# Editing a minibinder against a DUF7336 protein

The starting design is an 87-residue minibinder that lays a strand and a helix against its target, a DUF7336 domain-containing protein from Gammaproteobacteria. Every structure here, and every gain, loss or tie in binding, is computed rather than measured.

Target sequence: MQKVYYLHHTRDKGTEYEDDKKIGTFGSYQLAEDAINRIKDKPGFIDYPNDFYIDEYIIDKDYWTDGFSD

Starting binder: NNNTYELLIIELGGGVIAIIFPHKDKYYWAIVSPDGEVVDSGEADSKEEAKKAAEEAAKNAPKGKISEKEAIEIAIDKFIAMLKALQ

The binder's first strand pairs with the target through backbone hydrogen bonds, running from target Glu56 to Asp62. Its second helix sets Ile76, Phe79 and Ile80 against a patch formed by target Val4, Tyr6 and Tyr57. From its first helix, Lys47 and Lys51 form salt bridges with target Asp60 and Asp62.

Each trial edits the best binder so far, called the parent, and is compared with it.

Trial 1. Q: Binder Asn3 and Leu7 both pair with the target's backbone, and Leu7 also rests against target Ile59. Do Asn3Met and Leu7Ala compromise binding? A: Yes, predicted binding is severely compromised, and the parent stays. No reliable pose emerges, so the new contacts are unknown. Alanine may leave too little side chain to cover target Ile59, but either edit could be responsible.

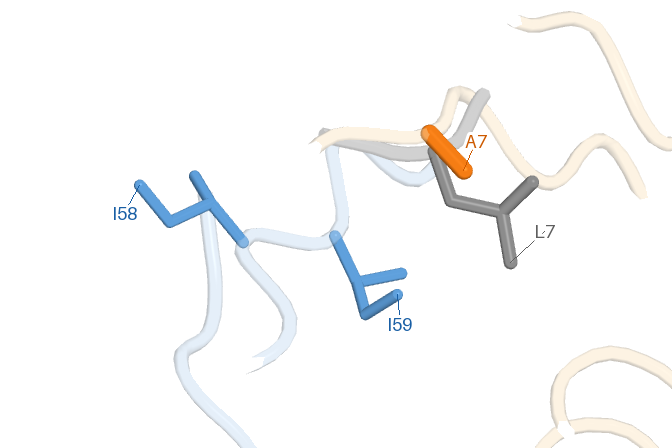
Leu7Ala beside target Ile58 and Ile59, with the old side chain in gray, the new one in orange and target residues in blue. The close-ups each come from a single predicted structure, whose polar contacts are dashed; a bond that most other predictions lack is treated as absent in the text.

Trial 2. Q: Binder Glu6, on the pairing strand, only grazes target Ile58. What is Glu6Val likely to do to binding? A: Likely nothing, by the prediction, and the edit is not kept. Valine does settle against target Ile58, but this small hydrophobic contact seems to add little.

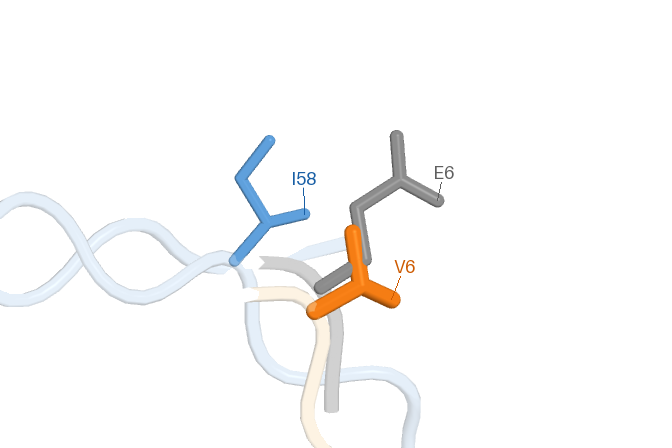
Glu6Val beside target Ile58.

Trial 3. Q: Binder Tyr5 lies against target Asp55 and Tyr57, while binder Ile9 touches target Ile59 and Trp64. Binder Ile66 and Glu68 meet target Phe68, with the glutamate also bonding to target Lys61 and Trp64. Would Tyr5Phe, Ile9Glu, Ile66Phe and Glu68Ile make binding worse or better? A: Worse, as modelled, so all are dropped. The pose shifts, several backbone bonds and the salt bridge to target Lys61 vanish, and binder Phe66 finds no lasting contact. Binder Glu9 merely brushes target Asp60. An acid in this hydrophobic spot, near target acids, is a plausible culprit, though it is not tested alone.

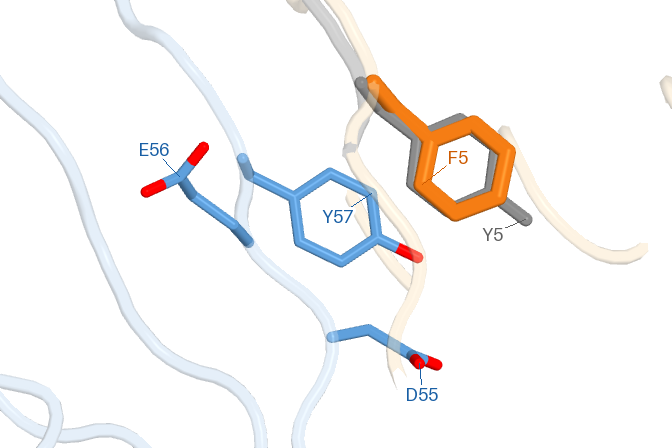
Tyr5Phe with target Asp55, Glu56 and Tyr57.

Trial 4. Q: Binder Tyr5 covers target Asp55 and Tyr57, while binder Ile72, on the second helix, hardly reaches target Gln2 and Val4. Is it true that a variant with Tyr5Arg and Ile72His binds more poorly than the parent? A: Yes, it is predicted to bind far more poorly and is discarded. There is no trustworthy pose to explain why, though replacing an aromatic ring with a flexible, charged chain may unsettle the strand.

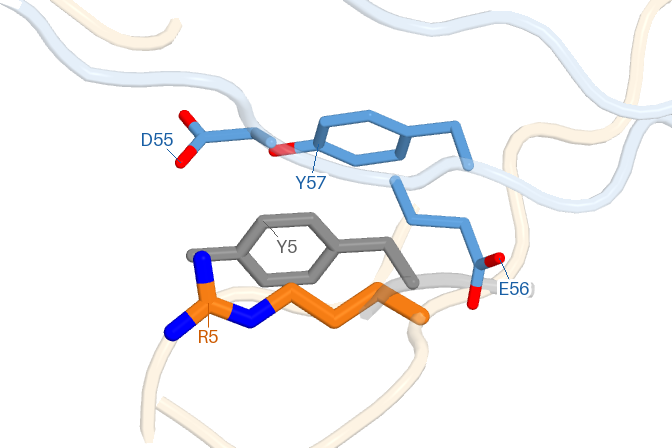
Tyr5Arg with target Asp55, Glu56 and Tyr57.

Trial 5. Q: Binder Tyr5 also makes backbone bonds to target Glu56 and Ile58, and the binder's loop residue Ile66 touches target Phe68. If the binder carried Tyr5Gln and Ile66Tyr, would binding get stronger? A: No, it is expected to weaken instead, and the parent stays. Binder Tyr66 keeps its contact and adds a backbone bond to target Ser69. The glutamine, however, loses the packing against target Asp55 and the bond to target Ile58, suggesting that a ring here helps seat the strand.

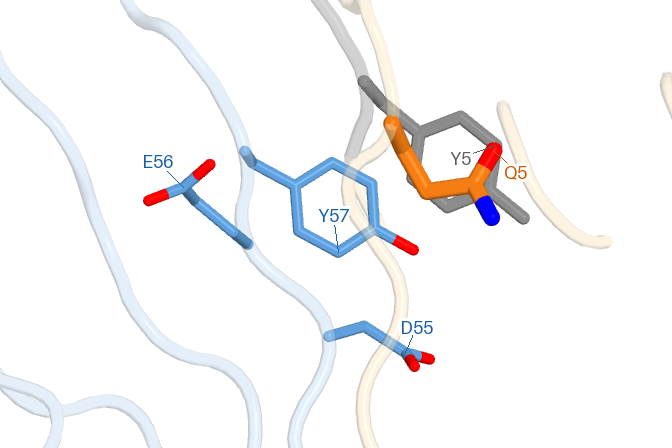
Tyr5Gln with target Asp55, Glu56 and Tyr57.

Trial 6. Q: Binder Leu7 touches target Ile59, and binder Ile80 sits against target Tyr6 and Tyr57. Do Leu7Phe and Ile80Arg compromise binding? A: No, they strengthen predicted binding, and this becomes the parent. Binder Phe7 spans target Tyr57 and Ile59. Binder Arg80 hydrogen bonds to both target tyrosines, touches target His8 and forms salt bridges with target Asp20 and Asp55. Arginine's long stem and charged tip seem suited to an aromatic patch rimmed with acids, but the gain belongs to the pair of edits.

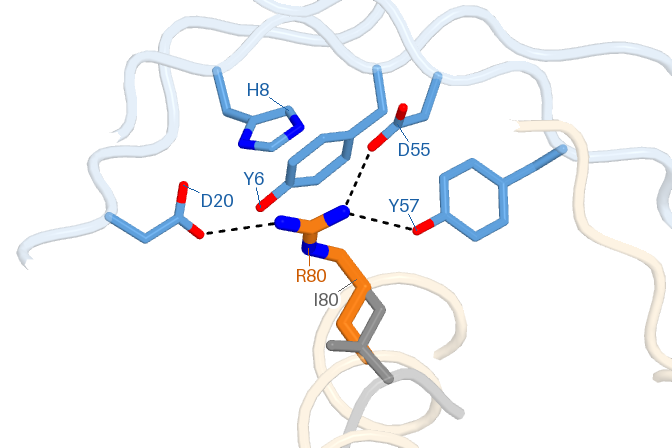
Ile80Arg among target Tyr6, His8, Asp20, Asp55 and Tyr57.

Trial 7. Q: Binder Thr4 hydrogen bonds to target Glu56, while binder Glu68 engages target Lys61, Tyr63 and Phe68. What are Thr4Tyr and Glu68Asn likely to do to binding? A: They are predicted to diminish it, and neither is kept. Binder Tyr4 lies against target Glu56 and Ile58 without the hydrogen bond. Binder Asn68 has only a hydrogen bond to target Lys61, where there was a salt bridge. Either loss could matter.

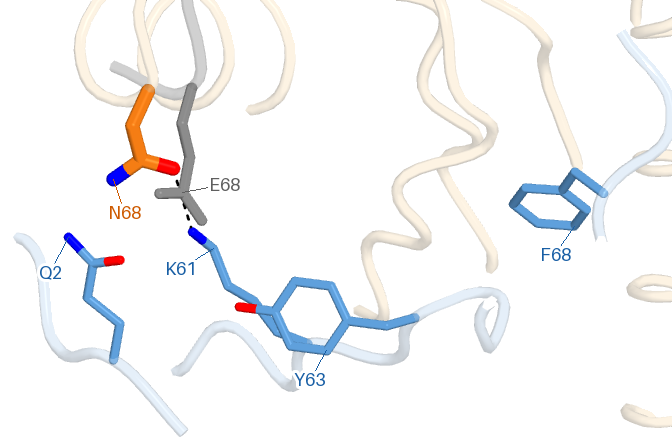
Glu68Asn with target Gln2, Lys61, Tyr63 and Phe68.

Trial 8. Q: Besides bonding to target Glu56, binder Thr4 leans on target Ile58. Would Thr4Glu alone make binding worse or better? A: Worse, by the computation, so threonine stays. The glutamate still touches target Ile58 but puts a negative charge beside target Glu56. Trading a hydrogen bond for repulsion probably explains the decline.

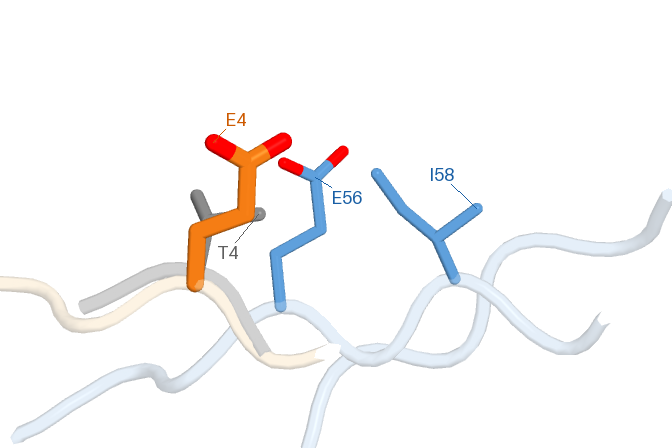
Thr4Glu beside target Glu56 and Ile58.

Trial 9. Q: Binder Tyr5 and Arg80 both contact target Asp55 and Tyr57, with the arginine also reaching target Tyr6, His8 and Asp20. Is it true that Tyr5Phe with Arg80Ile binds more poorly than the parent? A: No, predicted binding is comparable, and the parent stays. Binder Phe5 keeps the tyrosine's contacts, so the hydroxyl looks dispensable. Binder Ile80 retains only the packing against target Tyr6 and Tyr57. The contacts do not explain why losing arginine's polar network shows no net cost.

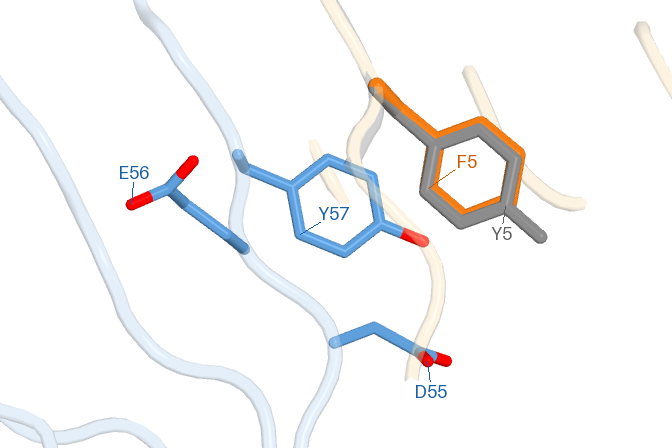
Tyr5Phe beside target Asp55, Glu56 and Tyr57.

Trial 10. Q: Binder Leu8, midway along the strand, lies against target Asp60 and Lys61. If the binder carried Leu8Thr, would binding get stronger? A: Yes, it is predicted to get stronger, and the edit joins the parent. Threonine hydrogen bonds to target Asp60. That aspartate also regains its salt bridge with binder Lys47 and no longer has binder Glu6 close by. A small polar side chain that favors strands probably suits this charged spot better than leucine.

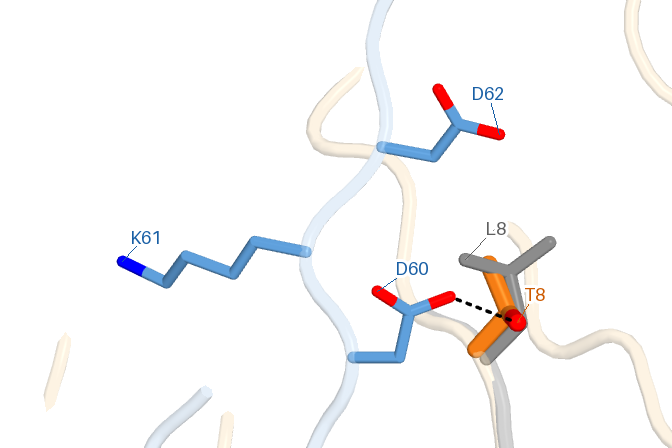
Leu8Thr with target Asp60, Lys61 and Asp62.

Trial 11. Q: Binder Asn1 and Glu11 only brush target Tyr53 and Lys61, respectively. Binder Glu6 now rests on target Ile58, and binder Ile10 on target Asp62, Tyr63 and Trp64. Do Asn1Ser, Glu6Tyr, Ile10Met and Glu11Asn compromise binding? A: No, modelled binding strengthens, and all four carry forward. Binder Asn11 meets target Tyr63 and Phe68, and binder Met10 stays on target Asp62 and Trp64. Binder Ser1 and Tyr6 inherit the old contacts. Removing two acids near an acidic target surface may help, as may the new packing, but no edit can be singled out.

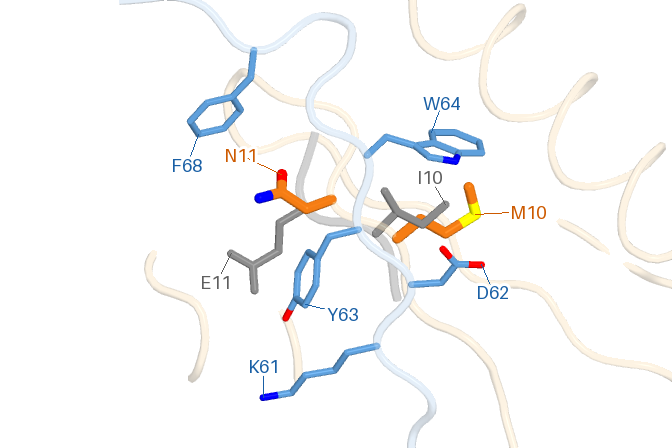
Ile10Met and Glu11Asn with target Lys61, Asp62, Tyr63, Trp64 and Phe68.

Trial 12. Q: Binder Tyr6 touches target Ile58, binder Ile9 meets target Ile59 and Lys61, and binder Met10 meets target Asp62 and Trp64. Binder Glu43 has no lasting target contact. What are Tyr6Thr, Ile9Val, Met10Ile and Glu43Ser likely to do to binding? A: Likely nothing, as computed, so the parent stays. Binder Val9 no longer reaches target Lys61, but the other contacts persist. Threonine, valine and isoleucine all sit comfortably in strands, which may explain the tolerance.

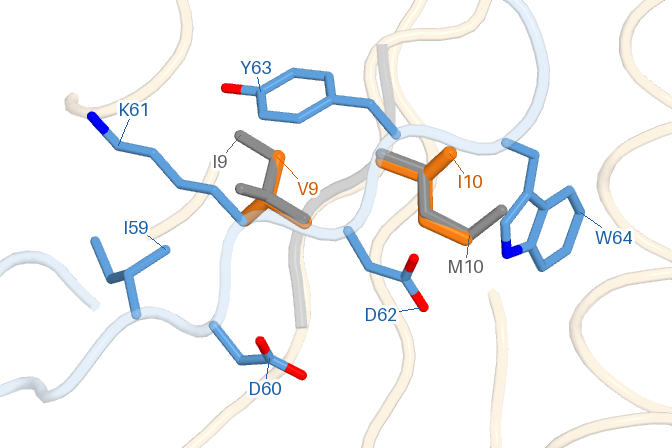
Ile9Val and Met10Ile along the target stretch from Ile59 to Trp64.

Trial 13. Q: Binder Phe7 covers target Tyr57 and Ile59. Would reverting it with Phe7Leu make binding worse or better? A: Neither, in the prediction, and phenylalanine stays. Leucine loses target Tyr57 but keeps target Ile59 and the backbone bonds, which appears to be enough. Each edit from trial 6 has now been reversed in a variant without clear cost, leaving the source of that gain unresolved.

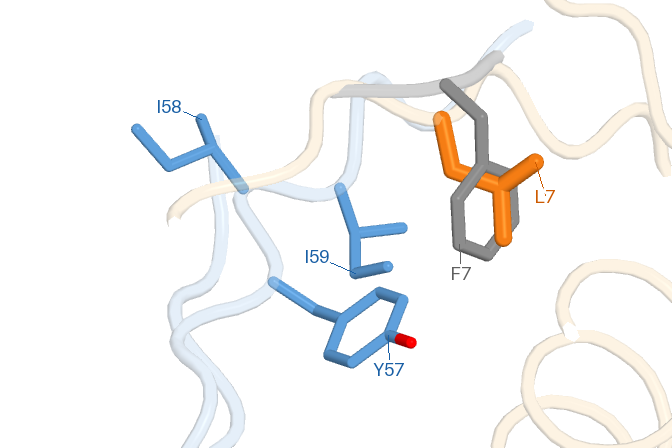
Phe7Leu with target Tyr57, Ile58 and Ile59.

Trial 14. Q: Binder Asn11 touches target Tyr63 and Phe68, and binder Glu55 touches target Trp64. Binder Ile76 nestles among target Val4, Tyr6, Tyr57 and Ile59, while binder Asp77 pairs with target Lys22. Is it true that Asn11Leu, Glu55Met, Ile76Trp and Asp77Lys give poorer binding? A: Yes, predicted binding is far poorer, and all are dropped. Binder Leu11 meets target Trp64 and Phe68, but binder Met55 and Lys77 lose steady contact. Binder Trp76 trades target Val4 and Ile59 for target Thr25. Binder Arg80 parts from target Asp20 and sits near the positive target Lys22. Extra bulk and a reversed charge may together disturb the helix's fit.

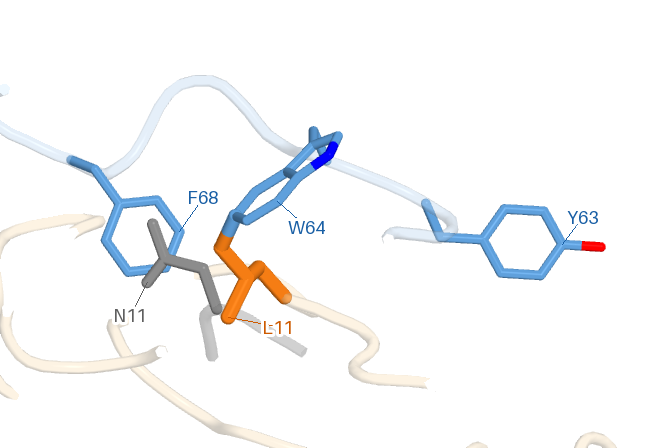
Asn11Leu with target Tyr63, Trp64 and Phe68.

Trial 15. Q: Binder Ile9 touches target Ile59 and Lys61 and makes backbone bonds to target Asp60 and Asp62. If the binder carried Ile9Val alone, would binding get stronger? A: No, it is expected to stay about the same, and isoleucine remains. Valine keeps those bonds and the contact with target Ile59, so reaching target Lys61 seems optional.

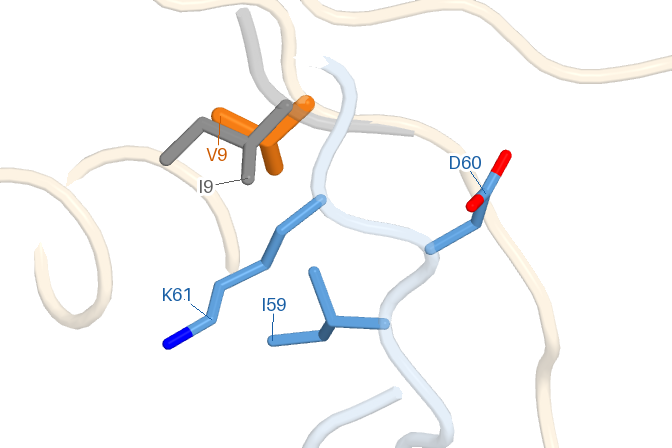
Ile9Val with target Ile59, Asp60 and Lys61.

Trial 16. Q: Binder Gly13 has no consistent target contact, while binder Arg80 bonds to target Tyr6, Tyr57, Asp20 and Asp55. Do Gly13Glu and Arg80Lys compromise binding? A: Yes, computed binding is compromised, and the parent stays. Lysine keeps packing against target Tyr6 and pairing with target Asp20, but loses the rest. Its single amino group probably cannot span partners as arginine's broad tip does. Binder Glu13 also makes no steady contact, though it could act indirectly.

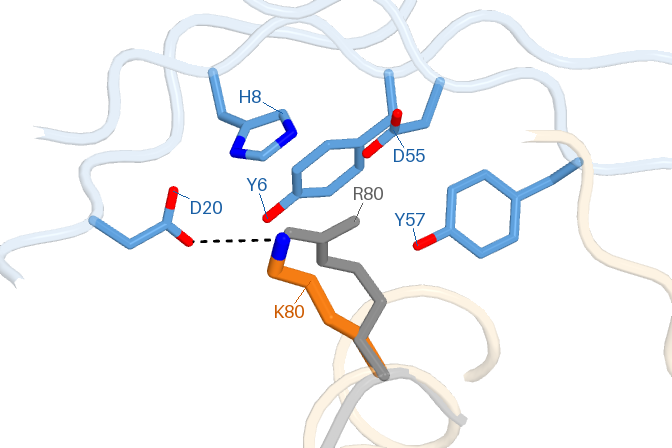
Arg80Lys among target Tyr6, His8, Asp20, Asp55 and Tyr57.

Trial 17. Q: Binder Phe79 and Arg80 both lie against target Tyr57, with the arginine also bridging target Asp20 and Asp55. Would Phe79Val and Arg80Trp make binding worse or better? A: Worse, as predicted, and neither is kept. Valine still touches target Tyr57. Tryptophan rests on target Tyr6 and Asp20 without the polar bonds. Unlike isoleucine at this position, it also misses target Tyr57, which may contribute alongside the loss of phenylalanine's ring.

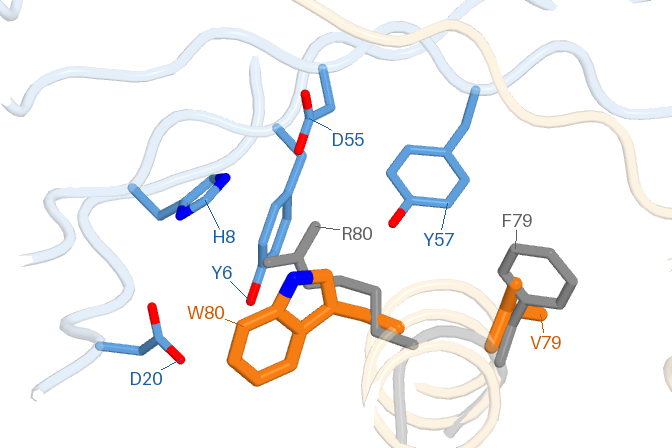
Arg80Trp and Phe79Val with target Tyr6, His8, Asp20, Asp55 and Tyr57.

Trial 18. Q: Binder Tyr6 touches target Ile58, binder Asn11 touches target Tyr63 and Phe68, and binder Ile76 and Arg80 share target Tyr6 and Tyr57. Would Tyr6Phe, Asn11Met, Ile76Glu and Arg80Lys make binding worse or better? A: Far worse, as modelled, so all are dropped. Binder Phe6 adds contacts with target Met1 and Asp60, while binder Met11 keeps only target Tyr63. On the helix, Glu76 reaches only target Val4, and Lys80 scarcely meets target Tyr6. A charge facing the hydrophobic patch plausibly loosens the helix, although the other edits may share the blame.

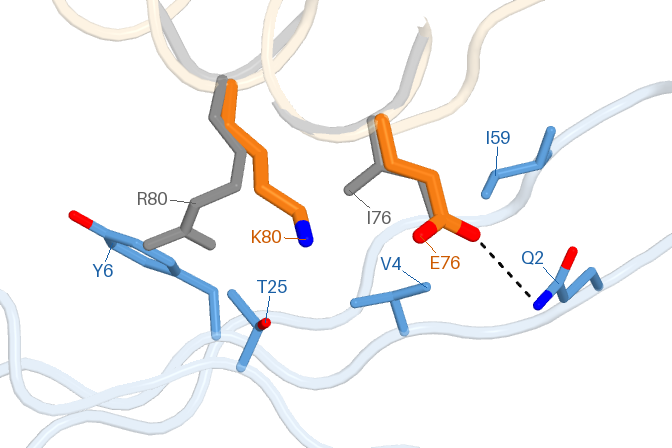
Arg80Lys and Ile76Glu with target Gln2, Val4, Tyr6, Thr25 and Ile59, with the old binder laid onto the new pose.

The best design overall comes from trial 11 and carries Asn1Ser, Glu6Tyr, Leu7Phe, Leu8Thr, Ile10Met, Glu11Asn and Ile80Arg. It is predicted to bind far better than the starting design, with a confidently modelled interface.

Final binder: SNNTYYFTIMNLGGGVIAIIFPHKDKYYWAIVSPDGEVVDSGEADSKEEAKKAAEEAAKNAPKGKISEKEAIEIAIDKFRAMLKALQ

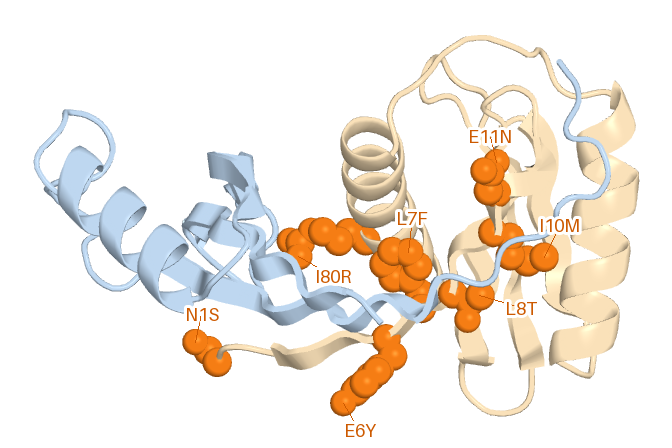
The whole final complex, with the target in pale blue, the binder in pale orange and side chains that differ from the start as orange spheres.

What does this target want from a binder? The predictions favor a strand paired along target Glu56 to Asp62. On one face of that strand, they favor an aromatic ring at binder position 5, phenylalanine or leucine at 7, and isoleucine or valine at 9, together covering target Tyr57 and Ile59. On the other face, they favor threonines at binder positions 4 and 8, hydrogen bonded to target Glu56 and Asp60, and single edits support both choices. Binder positions 6 and 10 are more forgiving, while asparagine at 11 is supported only as part of a group.

On the binder's second helix, the favored designs keep isoleucine at 76 and phenylalanine at 79 against the hydrophobic patch, with acids at 68 and 77 facing target Lys61 and Lys22. Arginine makes the richest contacts at binder position 80, though a variant with isoleucine fares comparably.

The predictions disfavor an acid at binder position 4. Evidence from combined edits is less certain, but it also argues against losing the binder's ring at 5, shrinking 7 to alanine, placing an acid at 9 or 76, enlarging 76 to tryptophan, reversing the charge at 77, and using lysine or tryptophan at 80.